# Nanobody design against a bacterial DUF4280 protein

The target was a bacterial protein containing a DUF4280 domain, and the sequence used may cover just one domain of it.

Target sequence: MKPLLIQGTMLKCSFGSAPAPLMVLPDKKVNSMLPVAVSADHVPFLNILPFGMCSNPANPMVMAATAAAMGALTPVPCIPCTAEAWSGACGKVKVKGKPALNLDARLNCLYGGSIQAAAPMQPTVLL

Starting nanobody (VHH, 119 residues): QVQLVESGGGLVQAGGSLRLSCTASGRTLDNYDWAWFRQAPGKEREFLATVMWIEDFTYYMDSVKGRFTISRDKGKNTVYLQMDSLKPEDTAVYYCTAFYTGYNPEYYWGQGTQVTVSS

Co-folded model of the target and the binder:
Amino acid sequence: MKPLLIQGTMLKCSFGSAPAPLMVLPDKKVNSMLPVAVSADHVPFLNILPFGMCSNPANPMVMAATAAAMGALTPVPCIPCTAEAWSGACGKVKVKGKPALNLDARLNCLYGGSIQAAAPMQPTVLL
Amino acid sequence: QVQLVESGGGLVQAGGSLRLSCTASGRTLDNYDWAWFRQAPGKEREFLATVMWIEDFTYYMDSVKGRFTISRDKGKNTVYLQMDSLKPEDTAVYYCTAFYTGYNPEYYWGQGTQVTVSS
């Protein structure tokens, strides 16, 4: 069984310049255990934080910045536009009625990025 | 310890305007990004807008673009949300957040402020 994703699991985006932690809002009913992420934990800027700068040439904001720089590829701040829920999550394990996420979970950004747990995993647990 | 406090909510007629404020206490939040969310009864929290510390880069969701303006005053450790052309559909509790995604990431929420838009 692959490890579940929890609060603070570092994520990466295929076009991002830096990893960012997965944010899972704490439930007051969960004792000292870190919250487990579920498929619904995909809300931009709530669960999914910016991955530094985005370099995807197909991102319209990158296209505009690149045109303004006379064709020199110009990254822009990441906007994690993650409108749809995580896919590839473990369907058998559920938390609050939603599939829990494991290392196979994948999330797409409207601006073309593919998001997943970073490898190697860094110990960035926030308390 | 850091606390975020929203203010400026209230009752307003459709078509009206409100300005929300969110002030951090405890310490100055340098190099942090800020965002506004809202949550209507029975609905999930909805991201609205962000202002990033890098060159004050702003981004708006389509539902509020052109009507809402996010800004911040670094000297007052405060972010604002100017809401114009308000509609009954904008009725919600509004929350601010401040976050830092560097080496030791941090994420703070405010308690929320109610905005009610009447017909």
């Amino acid at each position: 069984m692959k490890p579940l994703l929890i609060q603070g699991t570092m994520l990466k985006c295929s076009f991002g310049s830096a990893p960012a932690p997965l944010m899972v809002l704490p439930d007051k009913k969960v004792n000292s255990m870190l919250p487990v992420a579920v498929s619904a934990d995909h809300v931009p800027f709530l669960n999914i934080l910016p991955f530094g700068m985005c370099s995807n040439p197909a991102n319209p904001m990158v296209m505009a910045a690149t045109a303004a720089a006379m064709g020199a590829l110009t990254p822009v701040p990441c906007i994690p536009c993650t409108a749809e829920a995580w896919s590839g999550a473990c369907g058998k394990v559920k938390v609050k009625g939603k599939p829990a996420l494991n290392l196979d979970a994948r999330l797409n950004c409207l601006y073309g990025g593919s998001i997943q747990a970073a490898a190697p995993m860094q110990p960035t647990v926030l308390l | 310890q850091v606390q975020l406090v929203e203010s400026g909510g209230g009752l307003v007629q459709a078509g009206g305007s409100l300005r929300l404020s969110c002030t951090a206490s405890g310490r100055t939040l340098d190099n942090y990004d800020w965002a506004w969310f809202r949550q209507a009864p029975g609905k999930e929290r909805e991201f609205l807008a962000t202002v990033m510390w890098i060159e004050d880069f702003t981004y708006y969701m389509d539902s509020v673009k052109g009507r809402f303006t996010i800004s911040r005053d670094k000297g007052k450790n405060t972010v604002y949300l100017q809401m114009d052309s308000l509609k009954p559909e904008d009725t919600a509790v509004y929350y601010c957040t401040a976050f830092y995604t560097g080496y030791n990431p941090e994420y703070y929420w405010g308690q929320g402020t109610q905005v009610t838009v009447s017909s």

The site was largely hydrophobic and made mostly of loops, including target F45, L46, L49, P50, P77, I79 and Y111, with P21 on a strand and M61 in a helix. Residues are numbered sequentially along each chain, without an antibody numbering scheme. All structures and effects on binding were computed, and none was measured.

## CDR3 and CDR2 at the target's loops

Trial 1 made the change Y107->K in CDR3 of the starting design. The tyrosine had packed against target M23, F45 and L49 and formed a hydrogen bond to the F45 backbone. Predicted affinity fell sharply, and no reliable binding pose emerged. A slim, flexible lysine probably could not replace both the packing and the hydrogen bond.

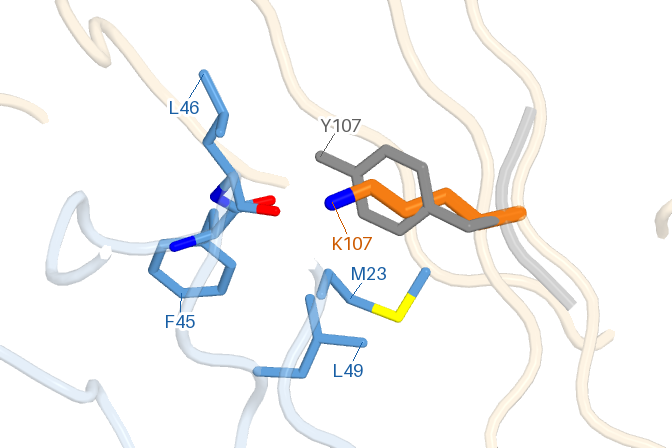
Y107->K overlaid on the earlier pose near M23, F45, L46 and L49, with the old side chain gray, the new one orange and target residues blue. Here and below, any dashes link polar atoms that lie close in one sampled model; the text counts only contacts that most of the models share.

Trial 2 tried Y107->L, replacing the same tyrosine beside target M23, F45 and L49. The modelled interaction got weaker, and the binder's placement was uncertain. Leucine suits greasy surroundings, but its side chain cannot form hydrogen bonds, which may explain the loss.

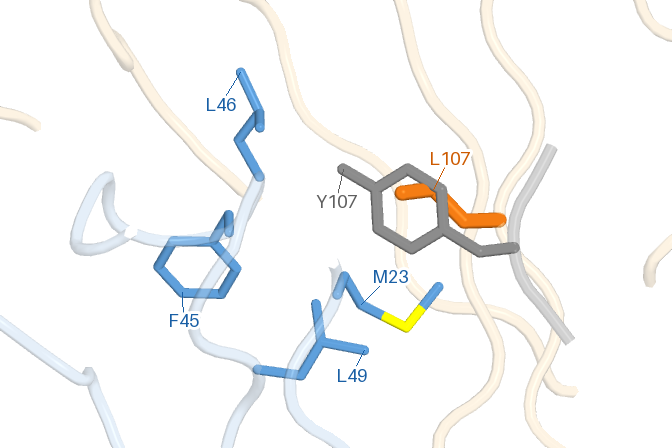
Y107->L beside target M23, F45, L46 and L49.

Trial 3 combined I54->V, F57->I and Y59->D in CDR2 with T101->R in CDR3. Binder I54 had grazed target M53, F57 had rested on P77 and I79, and T101 on L49. Binder Y59 had touched target M61 and I79 and hydrogen-bonded to Y111. The modelled interface deteriorated badly, leaving no dependable pose. Removing two rings and adding two charges probably suited this nonpolar surface poorly, though no single change could be blamed from this trial.

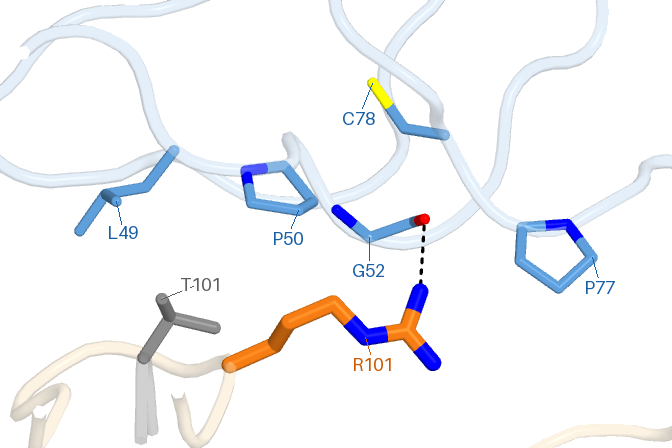
T101->R near target L49, P50 and P77.

Trial 4 tested F57->I alone, at the ring lying on target P77 and I79. Predicted affinity dropped steeply, with no settled pose. This change was therefore damaging even without the other three. Aromatic faces stack well on proline, and branched isoleucine likely could not reproduce that fit.

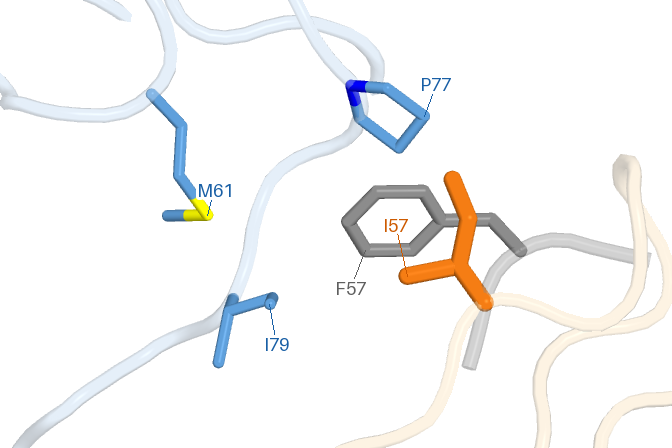
F57->I beside target M61, P77 and I79.

Trial 5 introduced Y59->P, where tyrosine had packed on target M61 and I79 and bonded to Y111. The modelled interaction became much weaker, and the complex could not be placed with confidence. Proline lacks the tyrosine's reach and hydroxyl, and it may also have strained the binder's backbone.

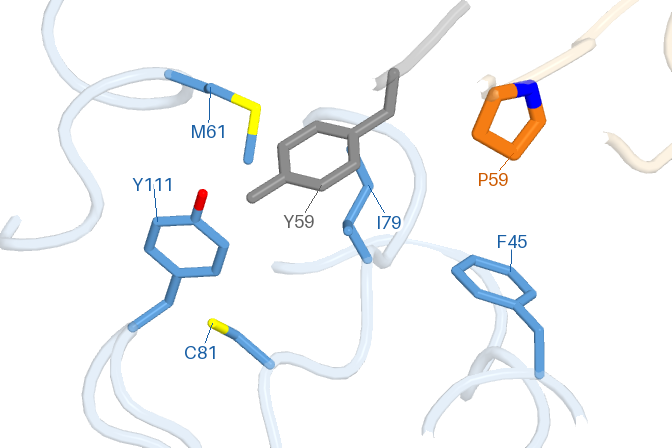
Y59->P near target M61, I79 and Y111.

Trial 6 made P105->F in CDR3, where proline had touched only target P21. The modelled interface improved, and this became the best design so far. The phenylalanine kept P21 and added target M23, L49 and L126, apparently covering a hydrophobic patch that proline was too small to span.

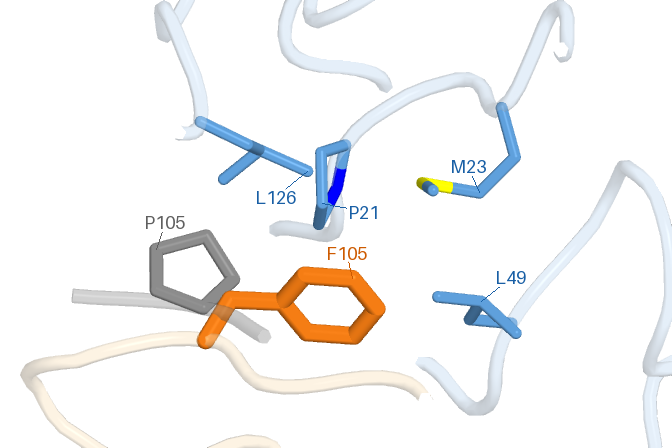
P105->F among target P21, M23, L49 and L126.

## The aromatic side chains of both loops

Trial 7 applied Y59->L, F99->W, F105->V and Y107->L to the design carrying F105. Binder Y59 had contacted target M61, I79 and Y111, F99 had lain on F45 and P50, and F105 on the patch around P21. Binder Y107 had touched target L49 and bonded to the F45 backbone. Predicted affinity fell a long way, and no credible pose remained. Losing three rings and two hydrogen bonds was a plausible cause, but the individual effects could not be separated.

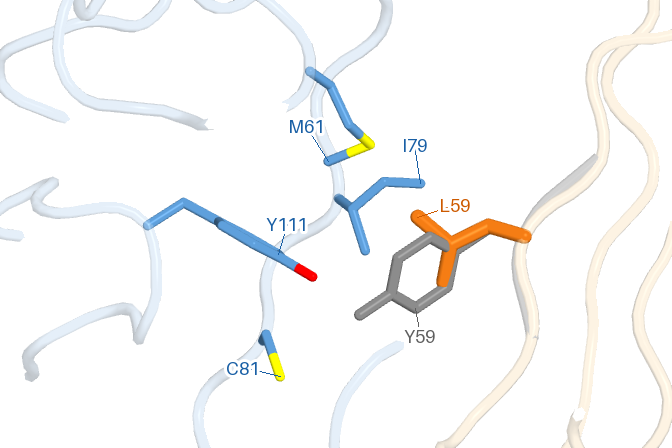
Y59->L overlaid on the earlier pose near target M61, I79 and Y111.

Trial 8 grouped T50->A, I54->M, F105->I and Y107->N. Binder T50 had touched target F45, while I54 had no consistent partner. Binder F105 had covered target P21, M23, L49 and L126, and Y107 had met L49 and the F45 backbone. The modelled interface deteriorated severely, without a trustworthy pose. Three contacting side chains shrank together, which may have left too little packing.

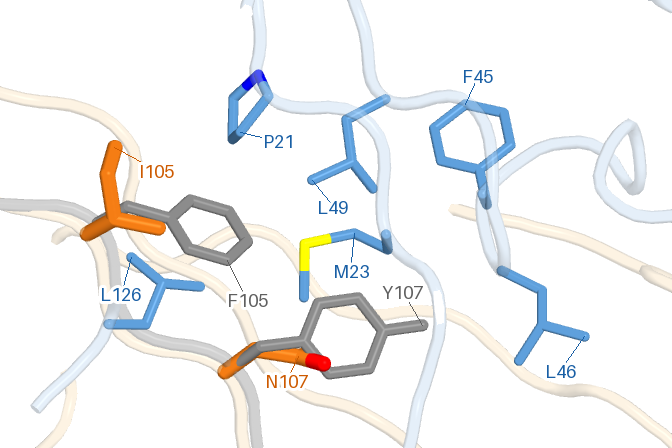
F105->I and Y107->N overlaid on the earlier pose near target P21, M23, F45 and L49.

In trial 9, F57->Q replaced the ring on target P77 and I79. The modelled interaction got far weaker, and the binding geometry was unresolved. A polar amide gives up contact with water when buried, and these two nonpolar side chains presumably offered little in return.

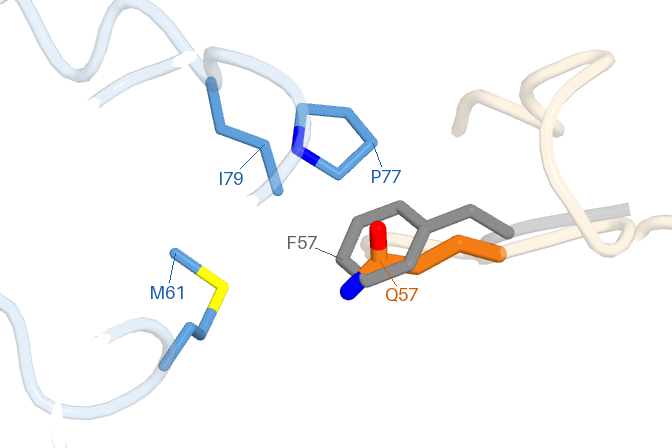
F57->Q beside target M61, P77 and I79.

Trial 10 repeated Y107->K, now with F105 present and the tyrosine touching target L49 and bonding to the F45 backbone. Predicted affinity again fell sharply, with no reliable pose. The extra packing at binder position 105 seemingly did not make lysine any more suitable.

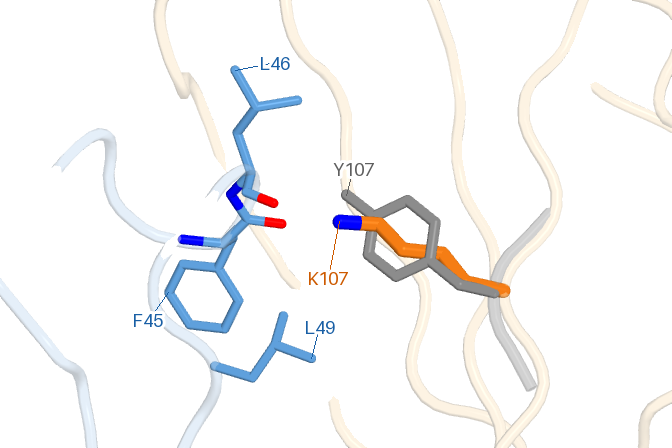
Y107->K overlaid on the earlier pose near target F45, L46 and L49.

Trial 11 made F99->V, at the CDR3 ring resting on target F45 and P50. The modelled interface deteriorated. Valine touched only target L49, and binder M52 also lost its contact with target F45. Binder Y107 gained a hydrogen bond to the target's L46 backbone, but this apparently did not offset the looser packing around F45.

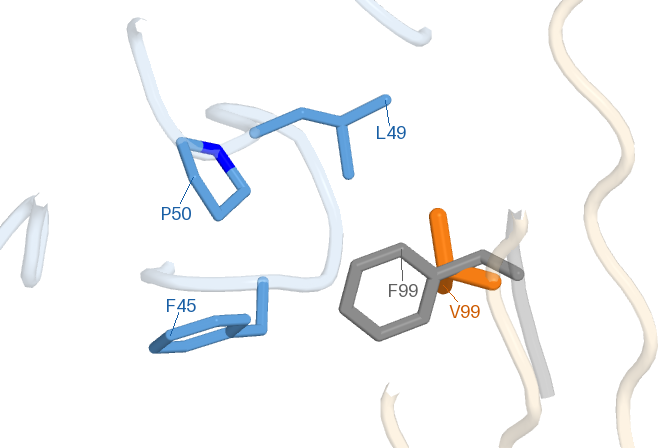
F99->V beside target F45, L49 and P50.

Trial 12 tried Y107->R, again replacing the tyrosine at target L49 and the F45 backbone. Predicted affinity rose, making this the best design so far. Arginine gave up L49 but packed on target M23 and hydrogen-bonded to the backbone of both F45 and L46. Its broad, flat guanidinium group can donate to neighbouring carbonyls at once. Given the lysine results, that geometry probably mattered more than positive charge.

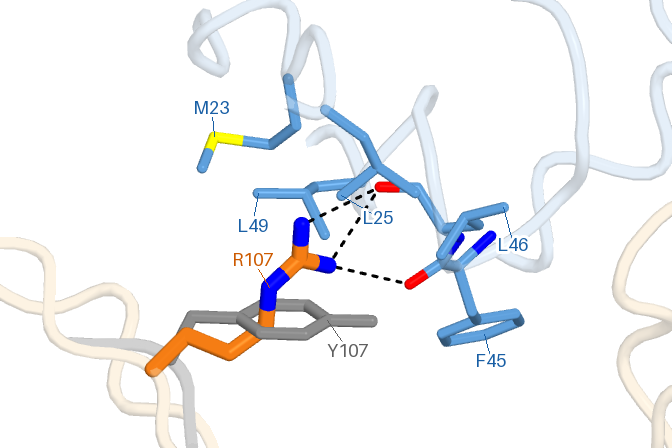
Y107->R near target M23, F45, L46 and L49.

## CDR2 at target P77, I79 and Y111

Trial 13 made F57->M in the design carrying F105 and R107, where the ring still lay on target P77 and I79. The modelled interaction weakened greatly. Methionine kept both contacts and added target M61, and binder T101 touched L49. However, binder Y59 lost target M61 and its hydrogen bond to Y111, and binder M52 lost F45. The rigid phenylalanine may have helped hold its neighbours in place.

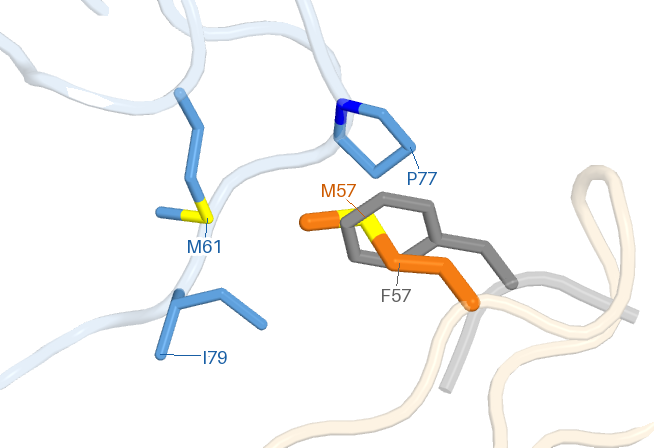
F57->M beside target M61, P77 and I79.

Trial 14 put F57->W at the same spot over target P77 and I79. Predicted affinity fell. Tryptophan retained P77 and reached target M61 but lost I79. Keeping an aromatic face seemed to limit the damage compared with the other single changes here, although the larger ring likely fitted less well than phenylalanine.

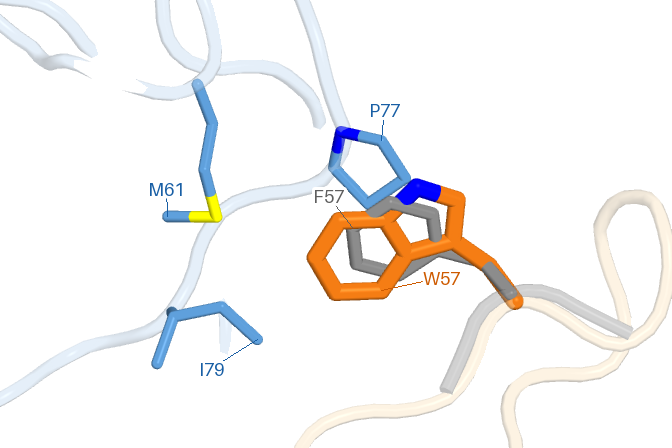
F57->W beside target M61, P77 and I79.

Trial 15 combined T50->L, F57->Y, Y59->T and F105->Y. Binder T50 had touched target F45, and F57 had covered P77 and I79. Binder Y59 had met target M61, I79 and Y111, while F105 had lain on P21, M23 and L49. The modelled interface deteriorated heavily, and no convincing pose was found. Crowding at F45, new hydroxyls in nonpolar surroundings or the shortened side chain at 59 could each have contributed.

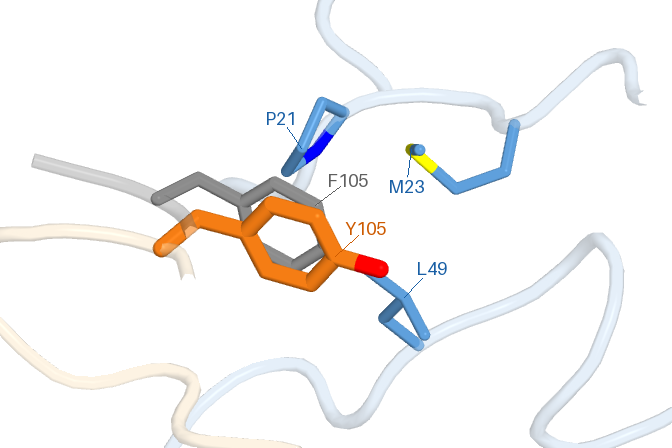
F105->Y near target P21, M23 and L49.

Trial 16 tested Y59->W, where tyrosine had packed on target M61, I79 and Y111 and hydrogen-bonded to Y111. The modelled interaction got weaker. Tryptophan kept only I79, suggesting that this position depended on tyrosine's shape and the placement of its hydroxyl.

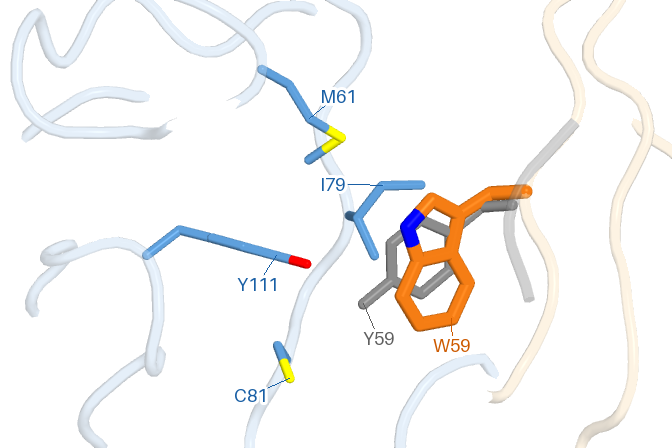
Y59->W near target M61, I79 and Y111.

## The rim around target L49 and P50

Trial 17 made T101->L in CDR3, where threonine had no persistent target contact in the best design so far. Predicted affinity rose, and the change was kept. Leucine packed on target L49 and P50, probably because its longer nonpolar side chain reached surface that threonine met only intermittently.

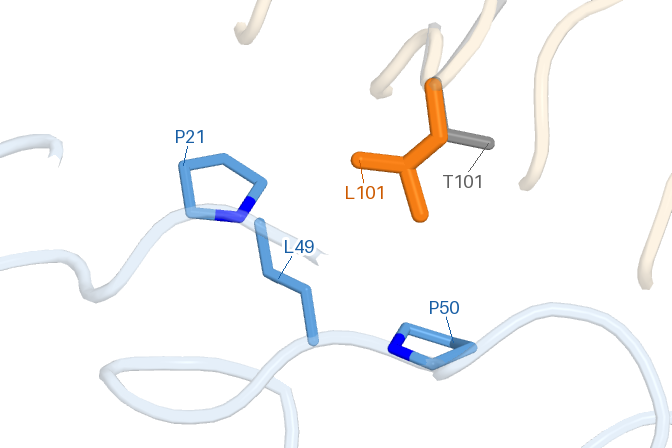
T101->L near target P21, L49 and P50.

Trial 18 brought together W53->D, I54->F, Y100->N and L101->F. Binder W53 and Y100 had no lasting target contacts, I54 had touched target P77, and L101 had rested on L49 and P50. The modelled interface improved, and all four changes were carried forward. Binder F54 added target M53, and F101 added A20 and P21, each keeping its earlier contacts. Binder R107 regained a contact with target M23 that had lapsed, while D53 and N100 made no steady ones. Wider hydrophobic coverage was the likely reason, though no change was tested alone.

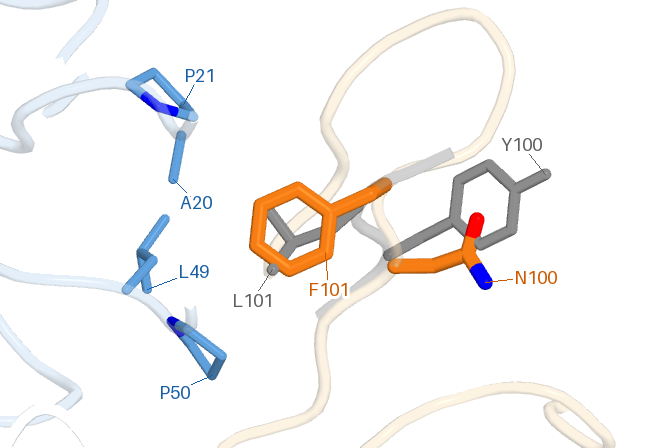
L101->F and Y100->N near target A20, P21, L49 and P50.

## The whole interface

The design from trial 18 was the best overall, with a confidently modelled interface and a predicted affinity far above that of the start. It carried W53->D, I54->F, Y100->N, T101->F, P105->F and Y107->R.

Final sequence: QVQLVESGGGLVQAGGSLRLSCTASGRTLDNYDWAWFRQAPGKEREFLATVMDFEDFTYYMDSVKGRFTISRDKGKNTVYLQMDSLKPEDTAVYYCTAFNFGYNFERYWGQGTQVTVSS

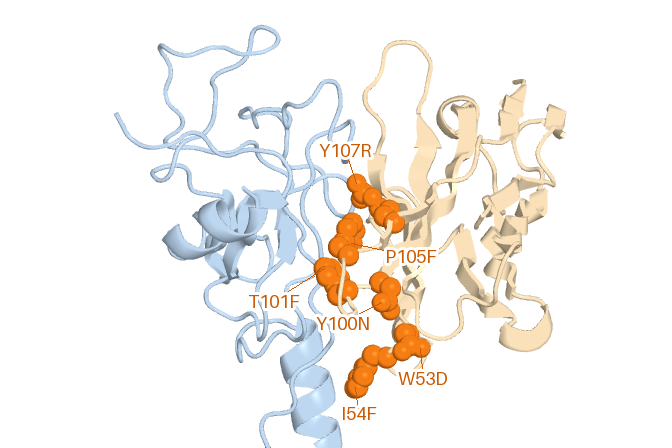
The final complex, with the target pale blue, the binder pale orange and side chains that differ from the start as orange spheres.

The predictions favored a broad hydrophobic face with a few well-placed hydrogen bonds. Target F45 lay at its centre, enclosed by binder F37, F47, T50, M52 and F99, while binder F37, R45 and W109 met target L46. In CDR2, the preferred residues were phenylalanine at 57, over target P77 and I79, and tyrosine at 59, bonded to target Y111. In CDR3, the models favored phenylalanine at 99 and 105, a sizeable nonpolar side chain at 101, and arginine at 107 for the target's F45 and L46 backbone. Phenylalanine at 54 and 101 was supported only as part of a combined change.

The predictions argued against lysine or leucine at binder position 107, valine at 99, and every tested replacement of F57 or Y59, including the larger tryptophan. They favored keeping those CDR2 rings and extending nonpolar contact from binder positions that had touched little of the target.